# A nanobody interface on dephospho-CoA kinase

## The starting pose

The starting design was a 114-residue nanobody set against a largely helical surface of dephospho-CoA kinase. No binder described here was made or assayed, so all structures and binding effects are computational predictions.

Target sequence: MMKIIGLTGGIGSGKSTVSRYLSQKGYSIIDADEIARQIVKPDSTVLKKLVGSFGSSILNGDGSLNRSRLAELAFTHKEEKAKLDQIMLQEIVRVILEKIQTYEKSGKEIIFIDAPLLFEAGLDKESNEIWVVDAADEVRVERVIKRDDSTREAVLARIENQMNRQEQYQRANHILNNSTTQKALYEQIDKLLKN

Starting nanobody: QVQLVESGGGLVQAGGSLRLSCAASGSISDALLMGWYRQAPGKQRELVAAIYAGGNTKYADSVKGRFTLSRDNAKNTVYLQMNSLKPEDTAVYYCNVYFVLDYWGQGTQVTVSS

The two are predicted to dock like this:
């Protein structure tokens, strides 16, 4: 049976470092952010669901999405926004499930789902193991300040708005500590991969 | 993943002006919505101003005539010009971009002293 590992981490945790290392080692990674950028195409499942919910006026003459019209309809009311969000999230998950099935049929023994919103999207339910990348609060704050040229106060507000760290730890099978060196992080990854 | 970085917040006297900027790390041309929300302590986050796909804009009633939203697609940046600031405008202001799901900036504090 193929092992499915959900990989997530909050702002400033260094999840991308883990994902890059796994890719360099040759592991297959389903990138949820990449999928999200590509799901709205002519004749797609998501576009049909959007038409069913918002009407055919969201289509151009060539069958592509009329982004202006969808925005007019979806952002006028909380309930319409929620319908848009649900349709998009459901389609992202559907595509992830298709990719999982394809990898399983191809004989993959292990794959990763790289999703910053793993728990919020319910993708933890599709995973056999959950790896959370984390770092000490001061390390995360410093990284985000430097990377984004932001104030300390603004970064702390962003961290506060993310899913509670305790909840992530309760749901995680493994915590990858990225508070020190890349080498130390890679050693943790290698240890998990060998067992 | 698109990163959004706000700047331009700060402390200002009532009647003054500030200009907020939100720089995106990638193209914003395909966004369904770009704009600004704000959240004061103990209150729910509320829309301040938005530009939708197609160019239409929307402003909260409390800021109409005082705030102006604009964008520079070449710089992947959204601006909020805030004039005639009042103490009730005090809040953390968040940049928001929607492509398929919401992306949020880190927030920038605006404090208007009476």
């Amino acid at each position: 049976m193929m092992k499915i590992i959900g990989l997530t981490g909050g702002i400033g945790s260094g999840k991308s470092t883990v994902s890059r290392y796994l890719s360099q080692k040759g592991y297959s990674i389903i990138d949820a952010d990449e999928i999200a950028r590509q799901i709205v195409k002519p004749d797609s499942t998501v576009l049909k669901k959007l038409v069913g919910s918002f009407g055919s006026s969201i289509l151009n003459g060539d069958g592509s999405l009329n982004r202006s019209r969808l925005a007019e309809l979806a952002f006028t009311h909380k309930e319409e926004k929620a319908k848009l969000d649900q349709i998009m999230l459901q389609e992202i998950v559907r595509v992830i499930l298709e990719k999982i099935q394809t990898y399983e049929k191809s004989g993959k023994e292990i794959i990763f789902i790289d999703a910053p919103l793993l728990f919020e999207a319910g993708l933890d339910k599709e995973s056999n193991e959950i790896w959370v990348v984390d770092a000490a609060d001061e390390v995360r704050v410093e990284r985000v300040i430097k990377r984004d040229d932001s104030t300390r106060e603004a970064v702390l507000a962003r961290i506060e708005n993310q899913m509670n760290r305790q909840e992530q730890y309760q749901r995680a099978n493994h915590i990858l500590n990225n508070s020190t060196t890349q080498k130390a992080l890679y050693e943790q990854i290698d240890k998990l991969l060998k067992n | 993943q698109v990163q959004l970085v706000e700047s331009g917040g700060g402390l200002v006297q009532a009647g003054g002006s500030l200009r907020l900027s939100c720089a995106a790390s990638g193209s914003i041309s395909d966004a369904l919505l770009m704009g600004w929300y704000r959240q004061a302590p103990g209150k729910q986050r509320e829309l301040v101003a938005a530009i939708y796909a197609g160019g239409n804009t929307k402003y909260a009633d409390s800021v109409k005539g005082r705030f102006t939203l604009s964008r520079d697609n070449a710089k992947n940046t959204v601006y909020l010009q805030m004039n005639s600031l009042k103490p009730e405008d005090t809040a953390v202001y968040y940049c928001n971009v929607y492509f398929v799901l919401d992306y949020w900036g880190q927030g920038t504090q605006v404090t208007v002293s009476s």

Residues are numbered sequentially along each chain, without an antibody scheme. The nanobody's Leu32 and Leu33 (CDR1), Tyr52 (CDR2) and Tyr98 (CDR3) gathered around the target's Phe75, while Asp30 and Ala53 lay against the target's Arg67. Further along CDR3, Val100 and Leu101 met nonpolar side chains, Asp102 paired with the target's Lys81, and Tyr103 hydrogen-bonded to the target's Asp33.

## The loops around the target's Phe75

The first trial, Y98V in CDR3, had a strongly negative predicted effect. Tyrosine had rested against the target's Phe75, Lys81 and Leu84 and hydrogen-bonded to Asp85, whereas valine yielded no reliable pose. Its short side chain probably could not span this patch, and it has no hydroxyl to offer the carboxylate.

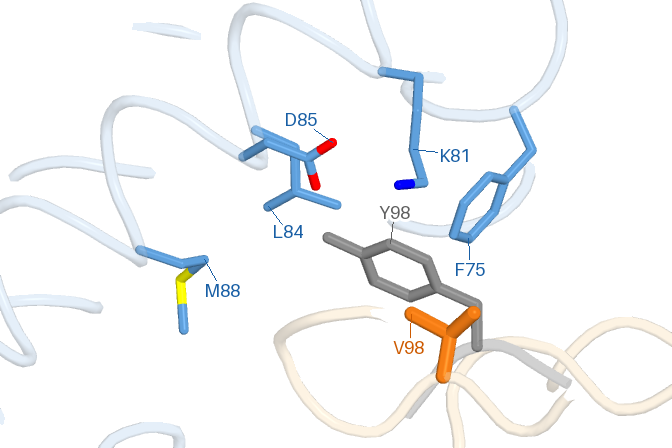
Y98V beside the target's Phe75, Lys81, Leu84, Asp85 and Met88, with the old side chain in gray, the new one in orange and target residues in blue. Only one of the repeated predictions is pictured each time, with dashes for its possible hydrogen bonds; the description keeps to bonds found in a majority of the models.

For N56Y in CDR2, the predicted effect was negative. Asparagine had only grazed the target's Glu72, and tyrosine found no lasting partner. So small a change in contacts did not explain the decline.

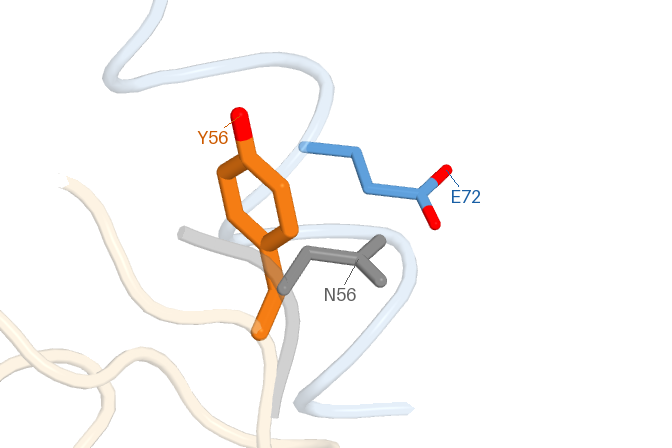
N56Y near the target's Glu72.

Pairing L33A in CDR1 with F99I in CDR3 had a positive predicted effect. Alanine touched the target's Phe75 as leucine had, and neither residue at position 99 engaged the target steadily. The contacts left the gain unexplained, but both swaps entered the best design so far.

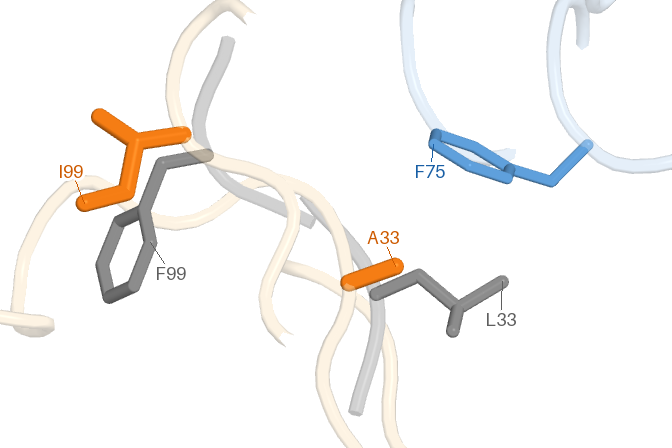
L33A and F99I, shown with the target's Phe75.

## CDR3 and the flanking loops

The CDR3 swaps L101E and D102H together produced a large negative predicted effect. Leu101 had nestled against the target's Ile92 and Leu117, and Asp102 had formed a salt bridge with Lys81, though close to the like-charged Asp85. The variant could not be placed with confidence. Either an acid among nonpolar groups or the loss of the ion pair might have been responsible.

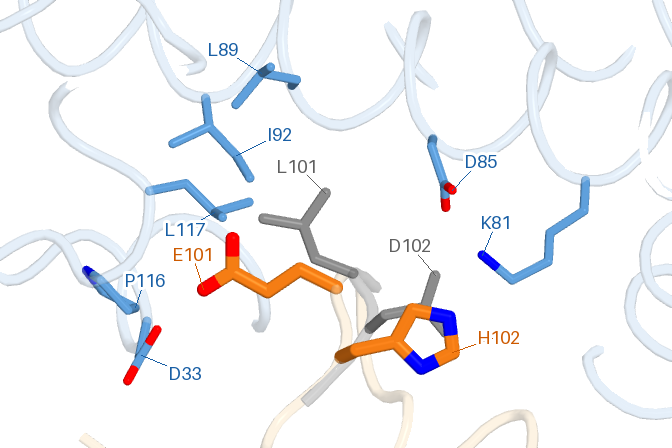
L101E and D102H among the target's Asp33, Lys81, Asp85, Ile92 and Leu117.

Y52F in CDR2 and V100W in CDR3 came next, and their predicted effect was positive. Phenylalanine preserved the contact with the target's Phe75. Where valine had reached only Ala36 and Met88 of the target, tryptophan also met Val40, Leu50, Leu65, Leu70 and Leu84. Filling this hydrophobic pocket was the likely source of the gain, although neither swap was tried alone. Both were carried forward.

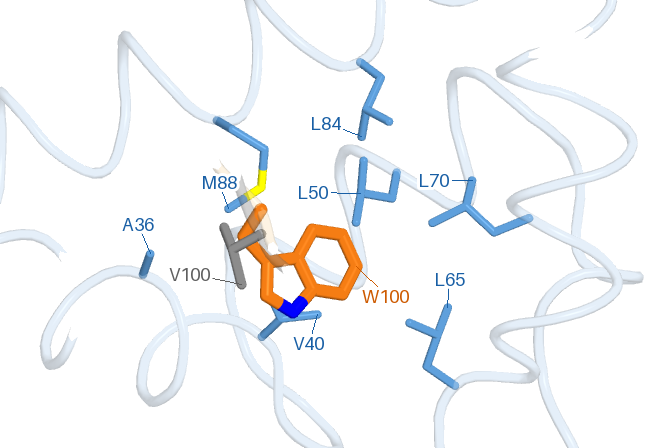
V100W amid the target's Ala36, Val40, Leu50, Leu65, Leu70, Leu84 and Met88.

The predicted effect of A53H in CDR2 was neutral. Alanine had touched the target's Arg67 and hydrogen-bonded to Ser68 through its backbone. Histidine engaged the same residues, and the binder's Gly54 gained a backbone bond to Ser68. This polar site seemed to accommodate the ring without rewarding it, and alanine stayed.

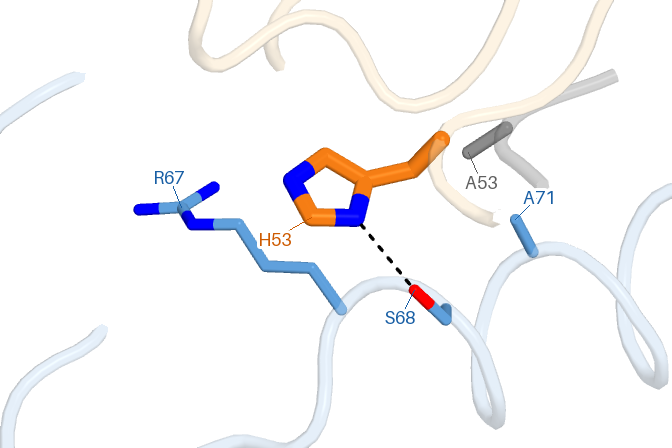
A53H next to the target's Arg67, Ser68 and Ala71.

Combining Y98E with W100A in CDR3 had a sharply negative predicted effect. The rings had covered the target's Phe75 patch and filled its hydrophobic pocket, and without them no dependable pose emerged. Alanine presumably left the pocket empty while glutamate brought negative charge toward the target's Asp85, but their shares could not be separated.

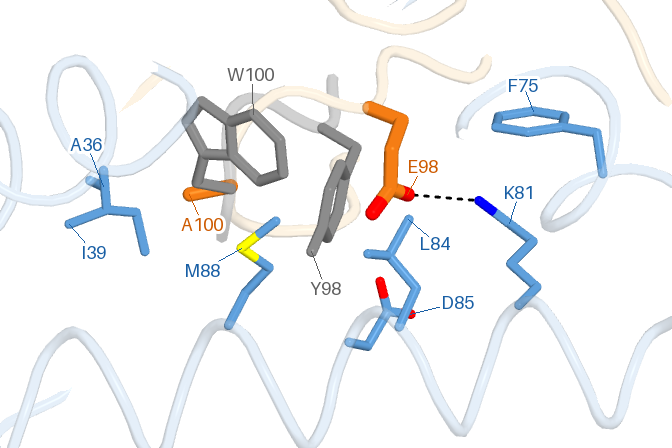
Y98E and W100A with the target's Ala36, Phe75, Lys81, Leu84, Asp85 and Met88.

With D30Y in CDR1 and G54D in CDR2, the predicted effect was strongly negative. Asp30 had by now formed a salt bridge with the target's Arg37; tyrosine merely leaned on that arginine and made a backbone bond to Arg67. Gly54 had brushed the target's Ser68, while aspartate hydrogen-bonded to it but approached Glu72. The lost ion pair and new repulsion may have outweighed the added bonds.

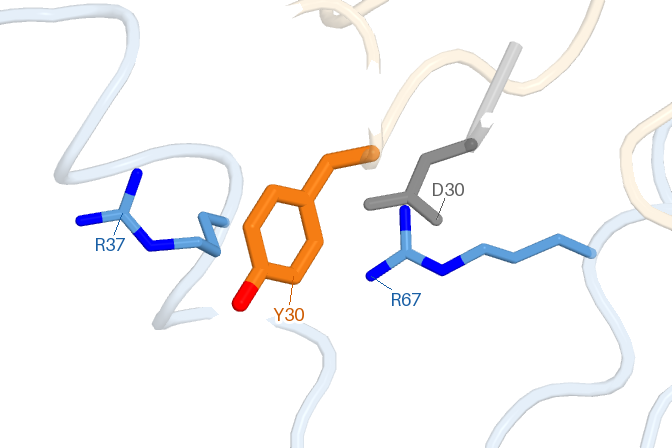
D30Y beside the target's Arg37 and Arg67.

## CDR3 at the target's Asp33

A33K in CDR1, made with L101R in CDR3, had a positive predicted effect. Lysine retained alanine's contact with the target's Phe75. Leucine had touched the target's Ala36 and Ile92, whereas arginine lay along Pro116 and Leu117 and formed a salt bridge with Asp33. Its long aliphatic stem and charged tip plausibly suited this mixed surface, though the trial did not isolate that contribution. The pair joined the best design so far.

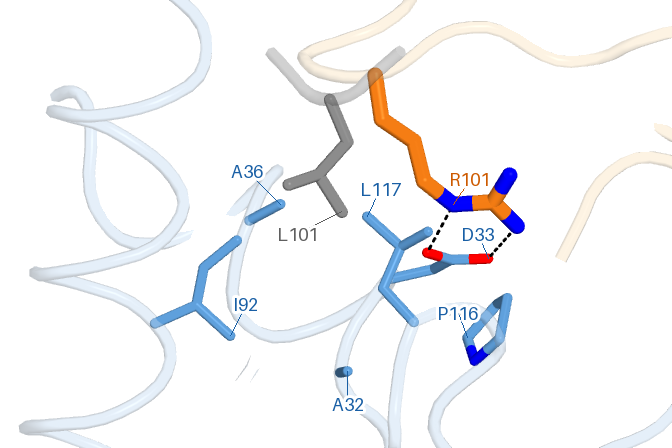
L101R with the target's Asp33, Ala36, Ile92, Pro116 and Leu117.

Y103F in CDR3 was negative in its predicted effect. Tyrosine had pressed against and hydrogen-bonded to the target's Asp33, which phenylalanine scarcely reached. The pose shifted, and the binder's Trp100 traded the target's Val40 and Leu65 for Asp33 and Arg37. This poorer seating in the pocket may have been the cost.

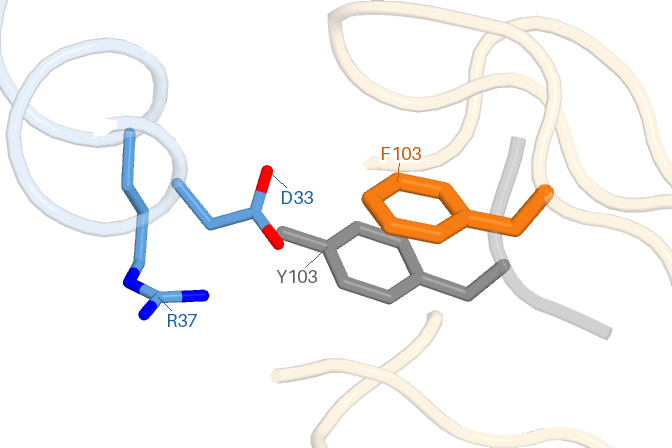
Y103F near the target's Asp33 and Arg37.

At the same position, Y103H gave a positive predicted effect and was kept. Histidine also gave up tyrosine's hydrogen bond and only skimmed the target's Asp33, so that bond was evidently dispensable. Here Trp100 held its pocket contacts, and the binder's Asp30 regained its salt bridge with the target's Arg37. A smaller, polar ring may have suited these charged surroundings, but the local contacts did not establish why.

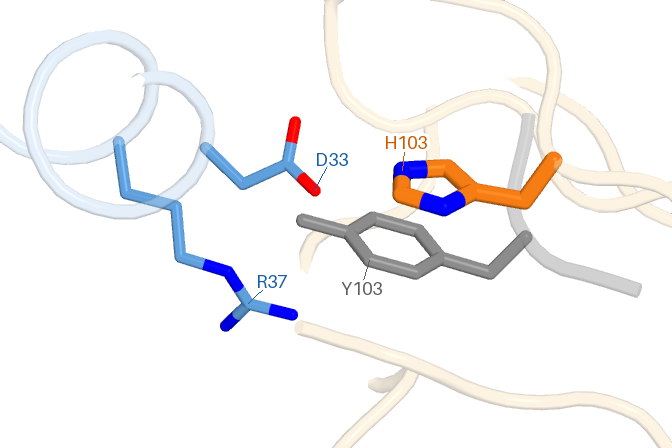
Y103H near the target's Asp33 and Arg37.

A large negative predicted effect followed the CDR3 swaps W100E and R101Y. Glutamate touched only the target's Ala36 and Arg37, abandoning most of the pocket that tryptophan had filled. Tyrosine kept nonpolar contacts but replaced arginine's salt bridge to the target's Asp33 with a hydrogen bond. The vacated pocket was probably costly, and the weaker polar link may have added to the loss.

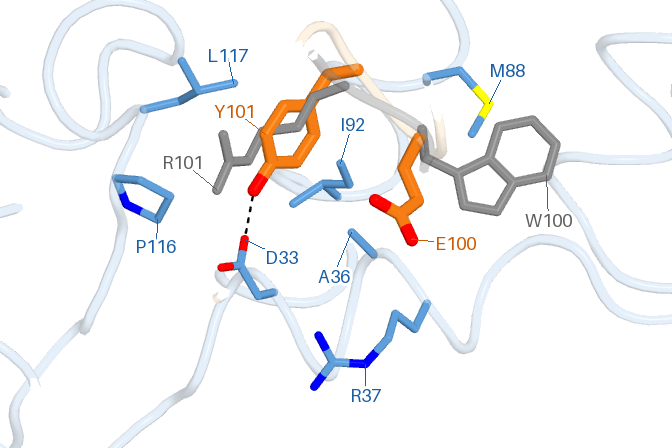
W100E and R101Y with the target's Asp33, Ala36, Arg37, Met88, Ile92 and Leu117.

## The target's Phe75 patch and arginine edge

The predicted effect of Y98W in CDR3 was negative. Like tyrosine, tryptophan met the target's Phe75 and Leu84 and hydrogen-bonded to Asp85, but it exchanged Lys81 for Met88. Elsewhere, the binder's Trp100 lost the target's Leu70, and Ser27 and Asp30 released Arg37. The bulkier ring appeared to unsettle other parts of the interface.

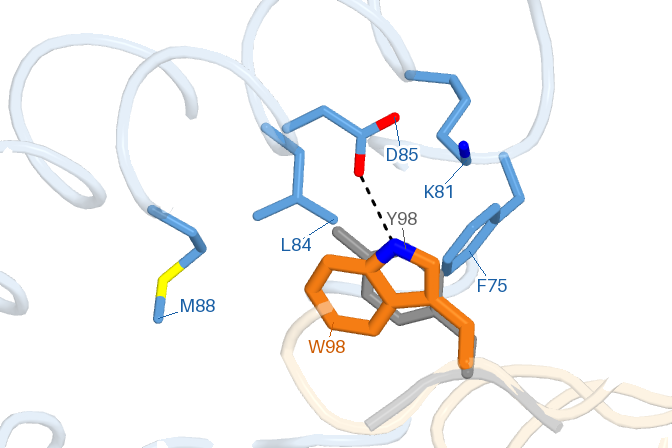
Y98W among the target's Phe75, Lys81, Leu84, Asp85 and Met88.

D30W in CDR1 had a strongly negative predicted effect. Aspartate had made a salt bridge to the target's Arg37 and a backbone bond to Arg67, while tryptophan only brushed Arg67. The binder's Ala31 took over the backbone bond, but Ser27 lost its own to Arg37. Consistent with the earlier D30Y variant, this basic edge seemed to prefer a small acid to an aromatic ring.

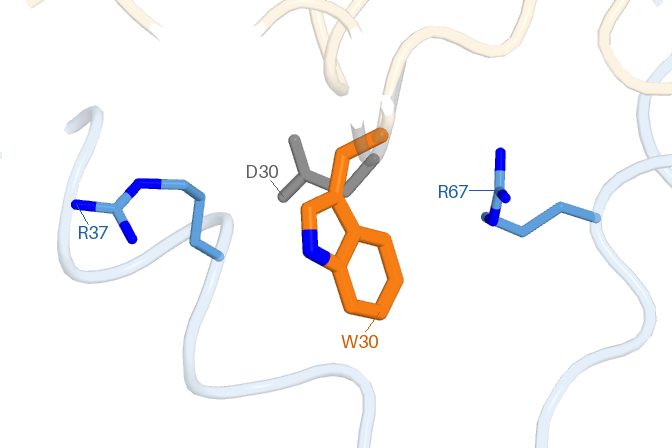
D30W beside the target's Arg37 and Arg67.

For F52Y in CDR2 with Y98I in CDR3, the predicted effect was also strongly negative. Position 52 kept the target's Phe75 but lost Ala71. Isoleucine held only Phe75, giving up tyrosine's contacts with Lys81, Leu84 and Asp85. Given the Y98V result, position 98 was the likelier cause, although the swaps were not separated.

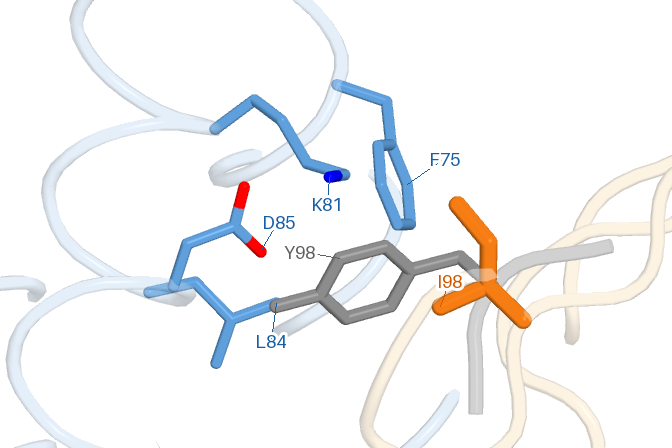
Y98I with the target's Phe75, Lys81, Leu84 and Asp85.

## The complete interface

The best design overall came from the Y103H trial and differed from the start by L33K, Y52F, F99I, V100W, L101R and Y103H. Their combined predicted effect was strongly positive, and the interface was modelled with confidence.

Final nanobody: QVQLVESGGGLVQAGGSLRLSCAASGSISDALKMGWYRQAPGKQRELVAAIFAGGNTKYADSVKGRFTLSRDNAKNTVYLQMNSLKPEDTAVYYCNVYIWRDHWGQGTQVTVSS

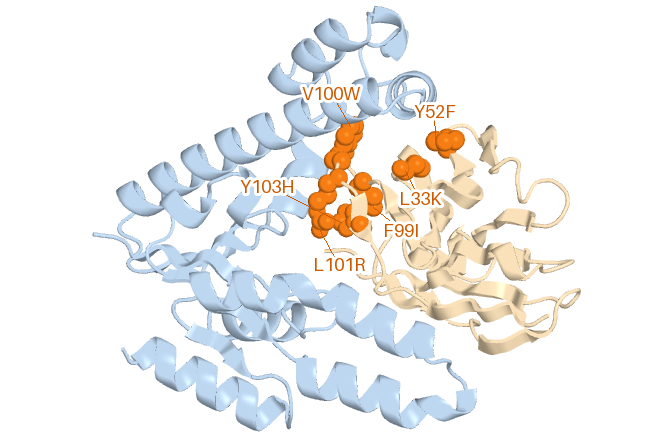
The final complex, with the target in pale blue, the binder in pale orange and side chains that differ from the start as orange spheres.

The predictions favored a binder anchored by aromatic residues in CDR3. Position 98 called for tyrosine, spanning the target's Phe75, Lys81 and Leu84 and hydrogen-bonding to Asp85. Position 100 appeared to need a large hydrophobic ring for the pocket formed by the target's Ala36, Val40, Leu65, Leu70, Leu84 and Met88, although that evidence came from paired swaps. The binder's Leu32, Lys33 and Phe52 completed the cover over Phe75.

Around this core, the favored design matched charges, setting the binder's Asp30, Arg101 and Asp102 against the target's Arg37, Asp33 and Lys81, respectively. Histidine was preferred at position 103. The predictions argued against aliphatic or bulkier residues at 98, aromatics at 30, phenylalanine at 103 and tyrosine at 56. Less directly, they discouraged a small residue at 100 and acids at 54, 98, 100 or 101, where the facing target surface was nonpolar or already negative.